Q: The target is a PF04237 family protein from Leptospira: MIQIHTNNPLFEPVRQFCLSLPFVTEDIKWEKDLVFSVHNKMFYVTMTEEPFTLSFKCSPQDAELLVQKKGIIPAPYLARYDWVQCENLKTLSFKELQKRIQNSYQLVWDKLPAKLKKVNQ
The starting design is a 90-residue minibinder: SMLEDLKELRRDVAEAIEEGISREELAEFIERLVEIFKRVKNEKFKDAIRAAIRQFYAVLVYASDEDVREFAKEFLAALEIIIRRVEASQ
How does it sit on the target?

A: Every structure and outcome here is computed by a prediction model, with nothing measured in a lab. The binder leads with helix 3. Its Arg50, Ile53, Arg54 and Tyr57 gather around Trp30, in a target loop, joined by Val34 and Phe37 from helix 2. Helix 3 also reaches the target's Lys41, Met42 and Lys57, as well as Tyr77 and Leu78 in another loop. Helix 4 meets that loop at Arg80.

Q: The first round concerns binder Arg54, which lies against the target's Trp30 and forms a salt bridge with its Asp33. If we make R54M, do we lose predicted affinity?

A: Yes, predicted affinity falls sharply, and no reliable pose emerges. Methionine is long but uncharged, so it presumably leaves Asp33 without this partner.

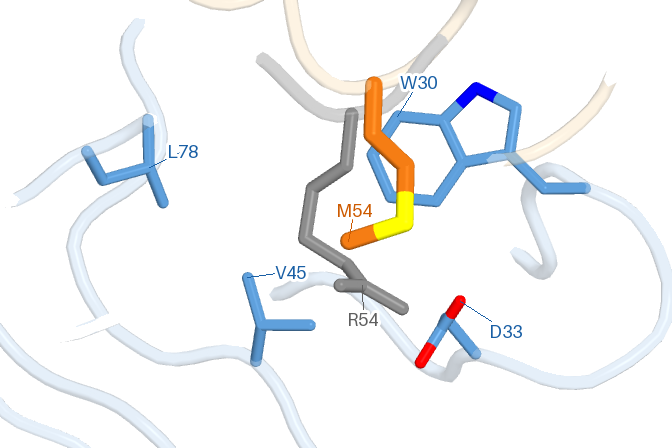
R54M is shown with the old side chain in gray, the new one in orange, and target Trp30, Asp33, Val45 and Leu78 in blue. Each close-up shows one of several predicted models, with close polar atoms joined by dashes; some don't hold up in repeat predictions, and the text doesn't count them.

Q: Describe the change in predicted affinity when R54Q replaces that same arginine.

A: Predicted affinity falls, and the binder's placement is uncertain. Glutamine can form hydrogen bonds, but polarity alone seems a poor substitute for a positive charge.

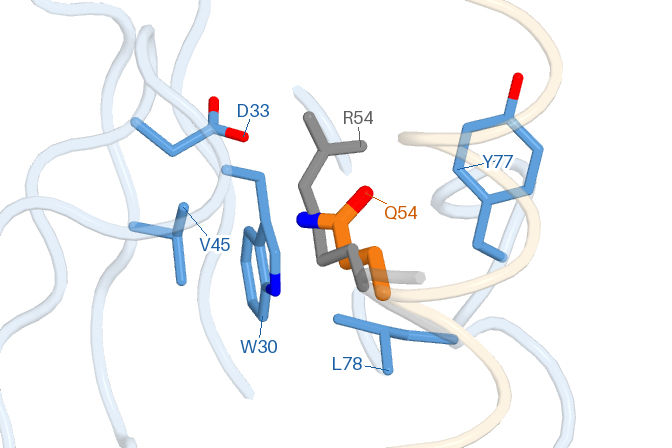
R54Q is shown with target Trp30, Asp33, Val45, Tyr77 and Leu78.

Q: Is it true, as my colleague thinks, that R54V binds more poorly than the starting design?

A: Yes, it is predicted to bind more weakly. Its contacts cannot be assigned, but a short, branched valine offers neither arginine's reach nor its charge.

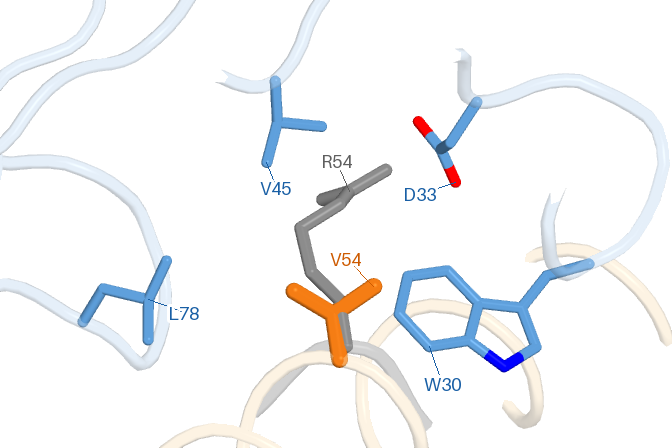
R54V appears with target Trp30, Asp33, Val45 and Leu78.

Q: If we make R54A, do we lose affinity?

A: Yes, predicted affinity falls, again without a dependable pose. All four replacements remove the charge facing target Asp33, the likeliest common cause, though that does not explain why methionine fares worst. Arg54 stays.

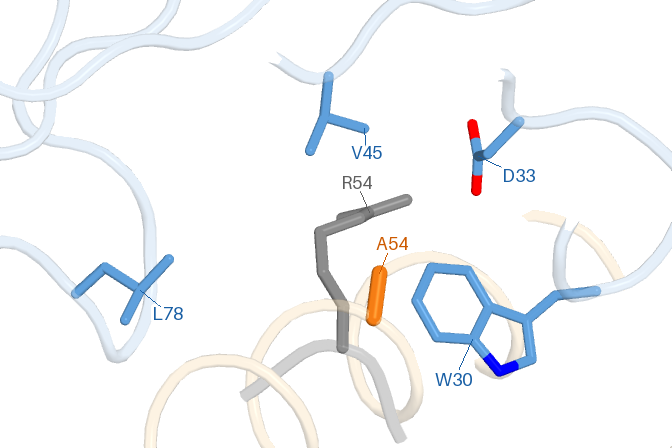
R54A appears with target Trp30, Asp33, Val45 and Leu78.

Q: Binder Phe37, on helix 2, rests against target Trp30 and Glu31. Describe the change in predicted affinity resulting from F37Y.

A: Predicted affinity falls. The complex is too uncertain to inspect, but the added hydroxyl may crowd the site or be costly to bury.

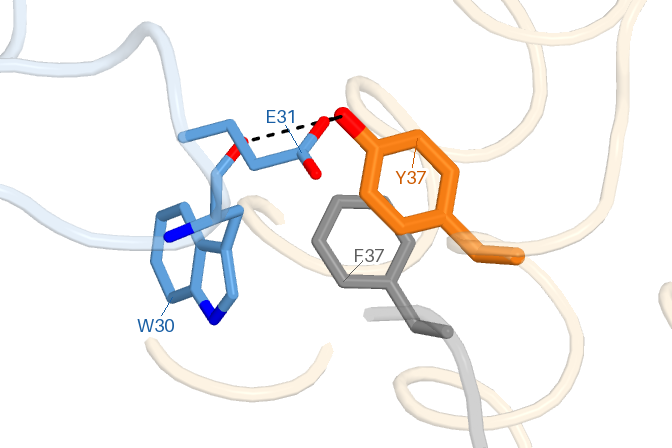
F37Y is drawn beside target Trp30 and Glu31.

Q: Binder Tyr57 touches target Lys29, Trp30 and Met42. My colleague thinks Y57L binds more poorly than the working design, our best so far. Is that true?

A: Yes, predicted binding is far weaker, with no trustworthy placement. Leucine is hydrophobic, but probably cannot cover the surface that the broad aromatic ring does.

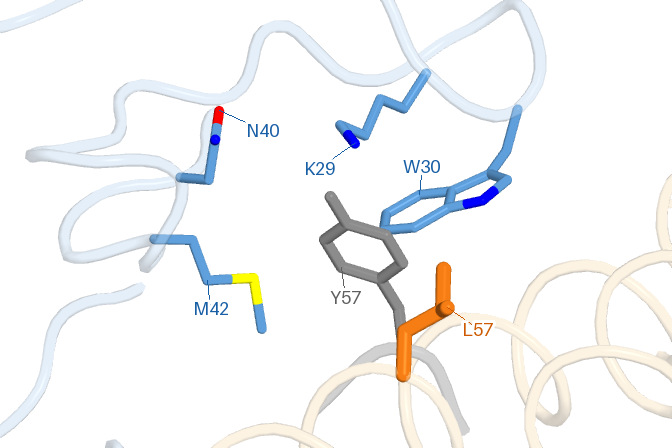
Y57L is drawn with target Lys29, Trp30, Asn40 and Met42.

Q: Binder Ala58 contacts target Leu78. If we make A58V, do we lose affinity?

A: No, predicted affinity is about the same. Valine reaches target Met42 and Trp83 as well as Leu78, and binder Gln55 also picks up Leu78. There appears to be room for it, but the extra packing brings no clear benefit, so Ala58 stays.

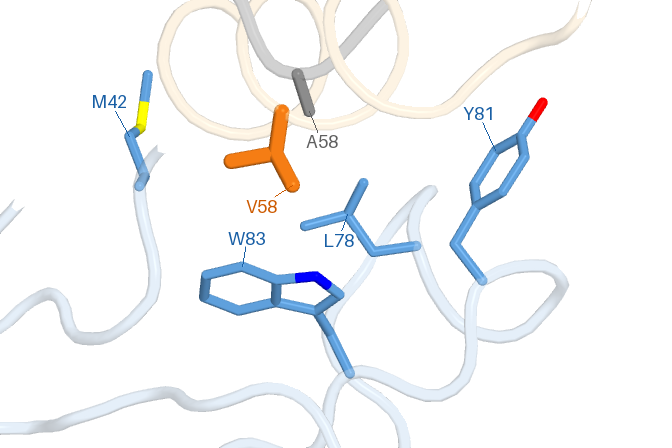
A58V is shown among target Met42, Leu78, Tyr81 and Trp83.

Q: Binder Arg50 hydrogen-bonds to the backbone of target Trp30 and lies along Trp30, Lys32 and Asp33. Describe the predicted effect of R50M.

A: Predicted affinity drops steeply, and the binder finds no convincing position. Methionine's side chain cannot donate that hydrogen bond or complement the nearby acidic residues, and either loss could matter. The starting design remains the working design.

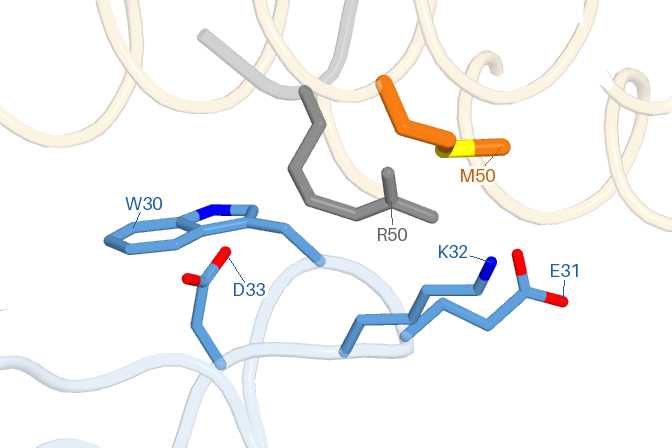
R50M is shown with target Trp30, Glu31, Lys32 and Asp33.

Q: On helix 4, binder Phe71 leans on target Arg80. Is my colleague right that F71V binds more poorly?

A: No, it is predicted to bind more strongly, and F71V enters the working design. Val71 itself has no consistent target contact. Elsewhere, binder Ala52 gains target Tyr77 and binder Gln55 gains Ala75 and Leu78, while binder Tyr62 loses Tyr81. Removing the bulky ring may let this target loop settle against helix 3.

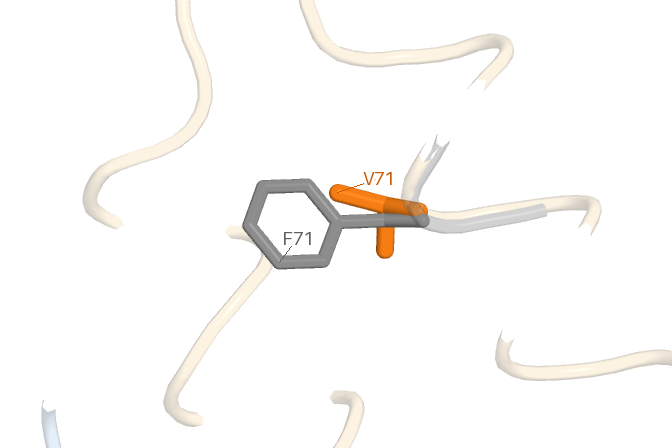
F71V is shown with the old binder laid onto the new pose and no target residue near enough to draw.

Q: In this working design, binder Phe56 sits against target Tyr77 and Leu78. If we make F56T, do we lose affinity?

A: Yes, predicted affinity falls a long way, so this round leaves the working design unchanged. Thr56 makes no lasting target contact. Binder Val61 gains a backbone hydrogen bond to target Lys41 and Tyr62 regains Tyr81, but binder Arg50, Ala52 and Arg54 lose their packing against Asp33, Tyr77 and Val45, respectively. In this setting the ring seems to help seat helix 3.

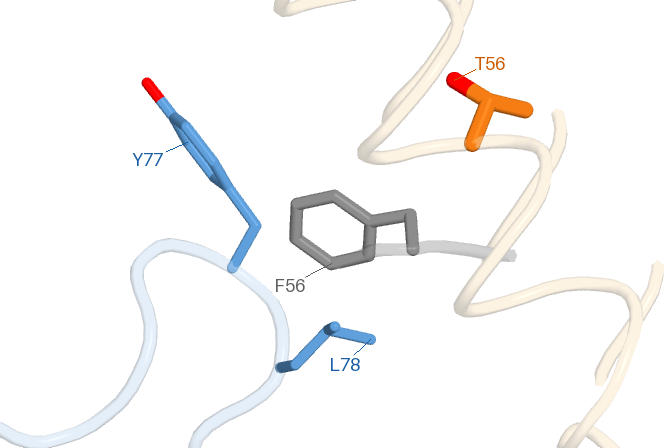
F56T is drawn beside target Tyr77 and Leu78.

Q: Return to binder Phe37, against target Trp30 and Glu31. Describe the change in predicted affinity from F37L.

A: Predicted affinity falls heavily, leaving the pose unresolved. Since tyrosine also does worse, the site seems to prefer a flat ring without a polar tip.

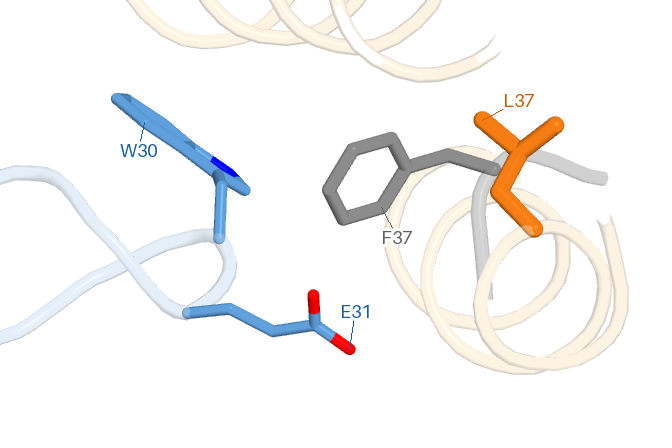
F37L is drawn beside target Trp30 and Glu31.

Q: Binder Ala52 touches target Tyr77. Is it true, as my colleague suspects, that A52F binds more poorly than the working design?

A: Yes, modelled binding is weaker. Phe52 still touches Tyr77, and binder Glu74 gains a salt bridge to target Arg80, but binder Gln55 loses Ala75 and binder Ala78 loses Tyr77. The larger side chain may nudge the target loop out of place.

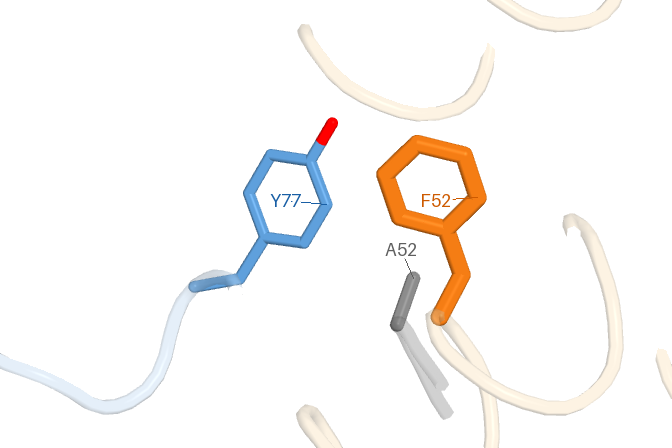
A52F appears next to target Tyr77.

Q: In the working design, binder Glu74 only grazes target Ala79 and Arg80. If we make E74D, do we lose affinity?

A: No, we gain predicted affinity, and the working design becomes F71V+E74D. Asp74 forms a salt bridge with target Arg80, and both hydrogen-bonds to and rests against Tyr81. Binder Arg54 adds packing against target Asp33, while Gln55 lets go of target Ala75. The charge is unchanged, so the shorter side chain probably places it better.

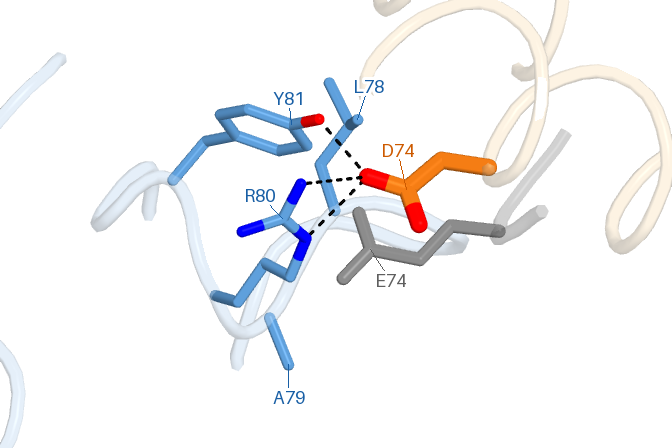
E74D appears with target Leu78, Ala79, Arg80 and Tyr81.

Q: Binder Tyr62 now lies against target Lys57. Describe what Y62E does to predicted affinity.

A: Predicted affinity holds roughly steady. Glu62 forms a salt bridge with Lys57, apparently an even trade for the ring's packing. The working design keeps Tyr62.

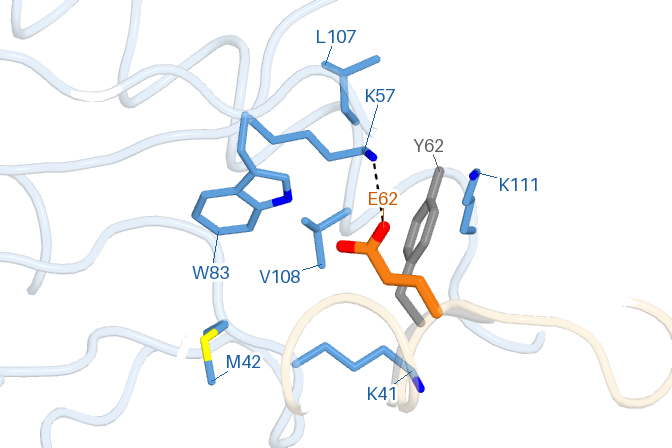
Y62E is shown with target residues including Lys57, Trp83, Val108 and Lys111.

Q: With Asp74 in place, binder Val71 touches target Tyr81. My colleague expects V71K to bind more poorly. Do you agree?

A: Yes, predicted binding is much weaker, and Val71 stays. Lys71 brings a positive charge close to target Arg80, so repulsion is the likely cause. Binder Tyr57 gains target Met42, but Arg50 and Arg54 lose their packing against target Asp33, and binder Ala48 loses a backbone hydrogen bond to Tyr77.

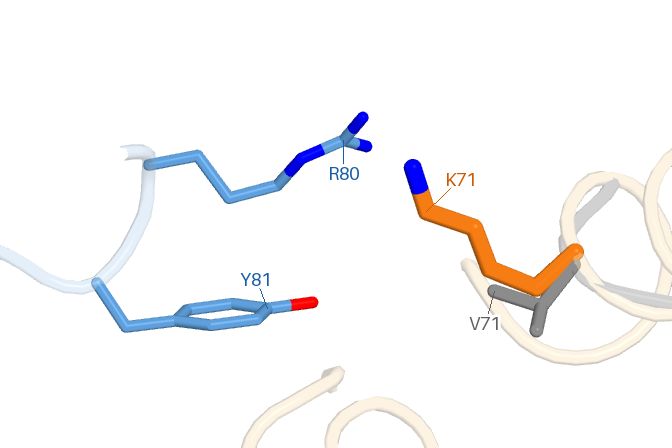
V71K is shown near target Arg80 and Tyr81, with the old binder laid onto the new pose.

Q: Binder Val59 contacts target Leu78 and Tyr81. If we make V59I, do we lose affinity?

A: No, predicted affinity is essentially kept. Isoleucine touches the same residues, and its extra carbon seems to add little. The mutation is not carried forward.

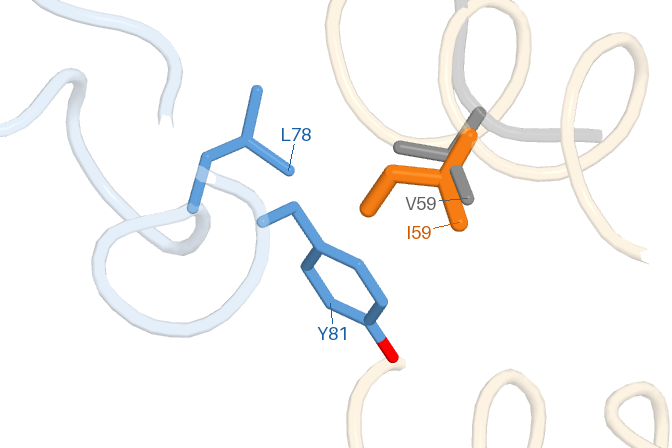
V59I is drawn with target Leu78 and Tyr81.

Q: Binder Phe56 still sits against target Tyr77 and Leu78. Describe the change in predicted affinity from F56T, this time made on F71V+E74D.

A: Predicted affinity rises greatly, and F56T joins the working design. Thr56 touches Leu78 but not Tyr77. Binder Gln55 gains target Trp83, binder Glu70 forms a salt bridge with Arg80, and binder Asp74 gains Leu78, while Ala48 loses its backbone hydrogen bond to target Tyr77.

The only difference from the earlier F56T round is E74D. Perhaps, once Asp74 holds the target's Arg80 and Tyr81, a smaller residue at 56 lets helix 4 close in on that loop, whereas without that hold the ring is needed for support.

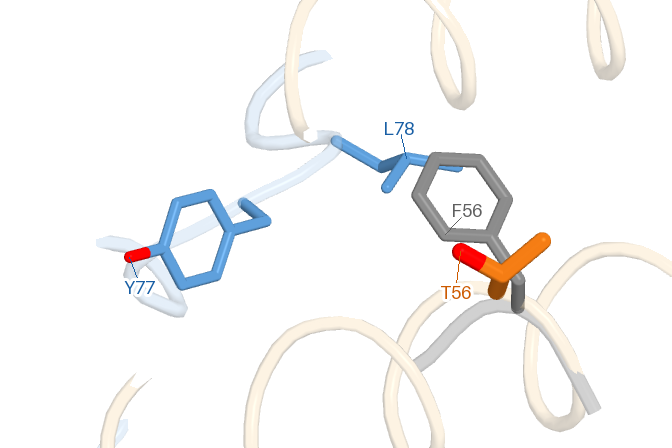
F56T is shown with target Tyr77 and Leu78.

Q: Which design is best overall?

A: F56T+F71V+E74D, which has a confidently modelled interface and is predicted to bind far better than the start. Its sequence is: SMLEDLKELRRDVAEAIEEGISREELAEFIERLVEIFKRVKNEKFKDAIRAAIRQTYAVLVYASDEDVREVAKDFLAALEIIIRRVEASQ

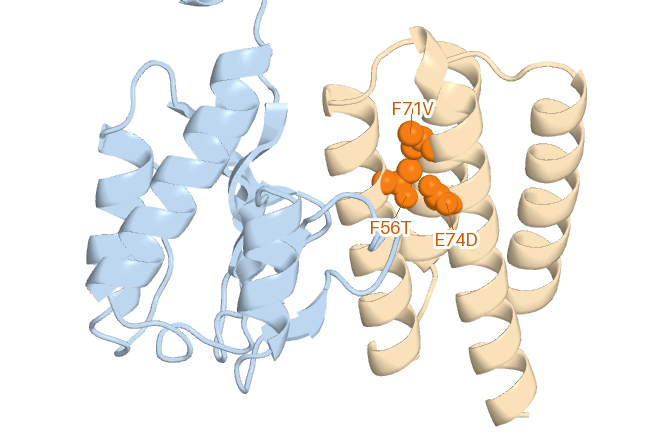
The whole final complex shows the target in pale blue and the binder in pale orange, with the side chains of F56T+F71V+E74D as orange spheres.

Q: What does this target want from a binder?

A: The predictions favor a hold on two target loops. Around the target's Trp30, they favor aromatic rings at binder Phe37 and Tyr57, Arg50 to hydrogen-bond to the backbone, and Arg54 to pair with target Asp33. Avoid neutralizing either arginine, swapping either ring for leucine, or adding a hydroxyl at 37.

Along the target loop from Tyr77 to Tyr81, they favor compact binder side chains, namely Ala52, Thr56 and Val71, with acidic Asp74 and Glu70 facing target Arg80. Avoid a bulky ring at 52 or 71 and a positive charge at 71. Binder positions 58 and 59 tolerate slightly larger hydrophobic residues, and 62 accepts glutamate, all without predicted gain. Threonine at 56 is favored with Asp74 and strongly disfavored with Glu74, so those two positions should be chosen together.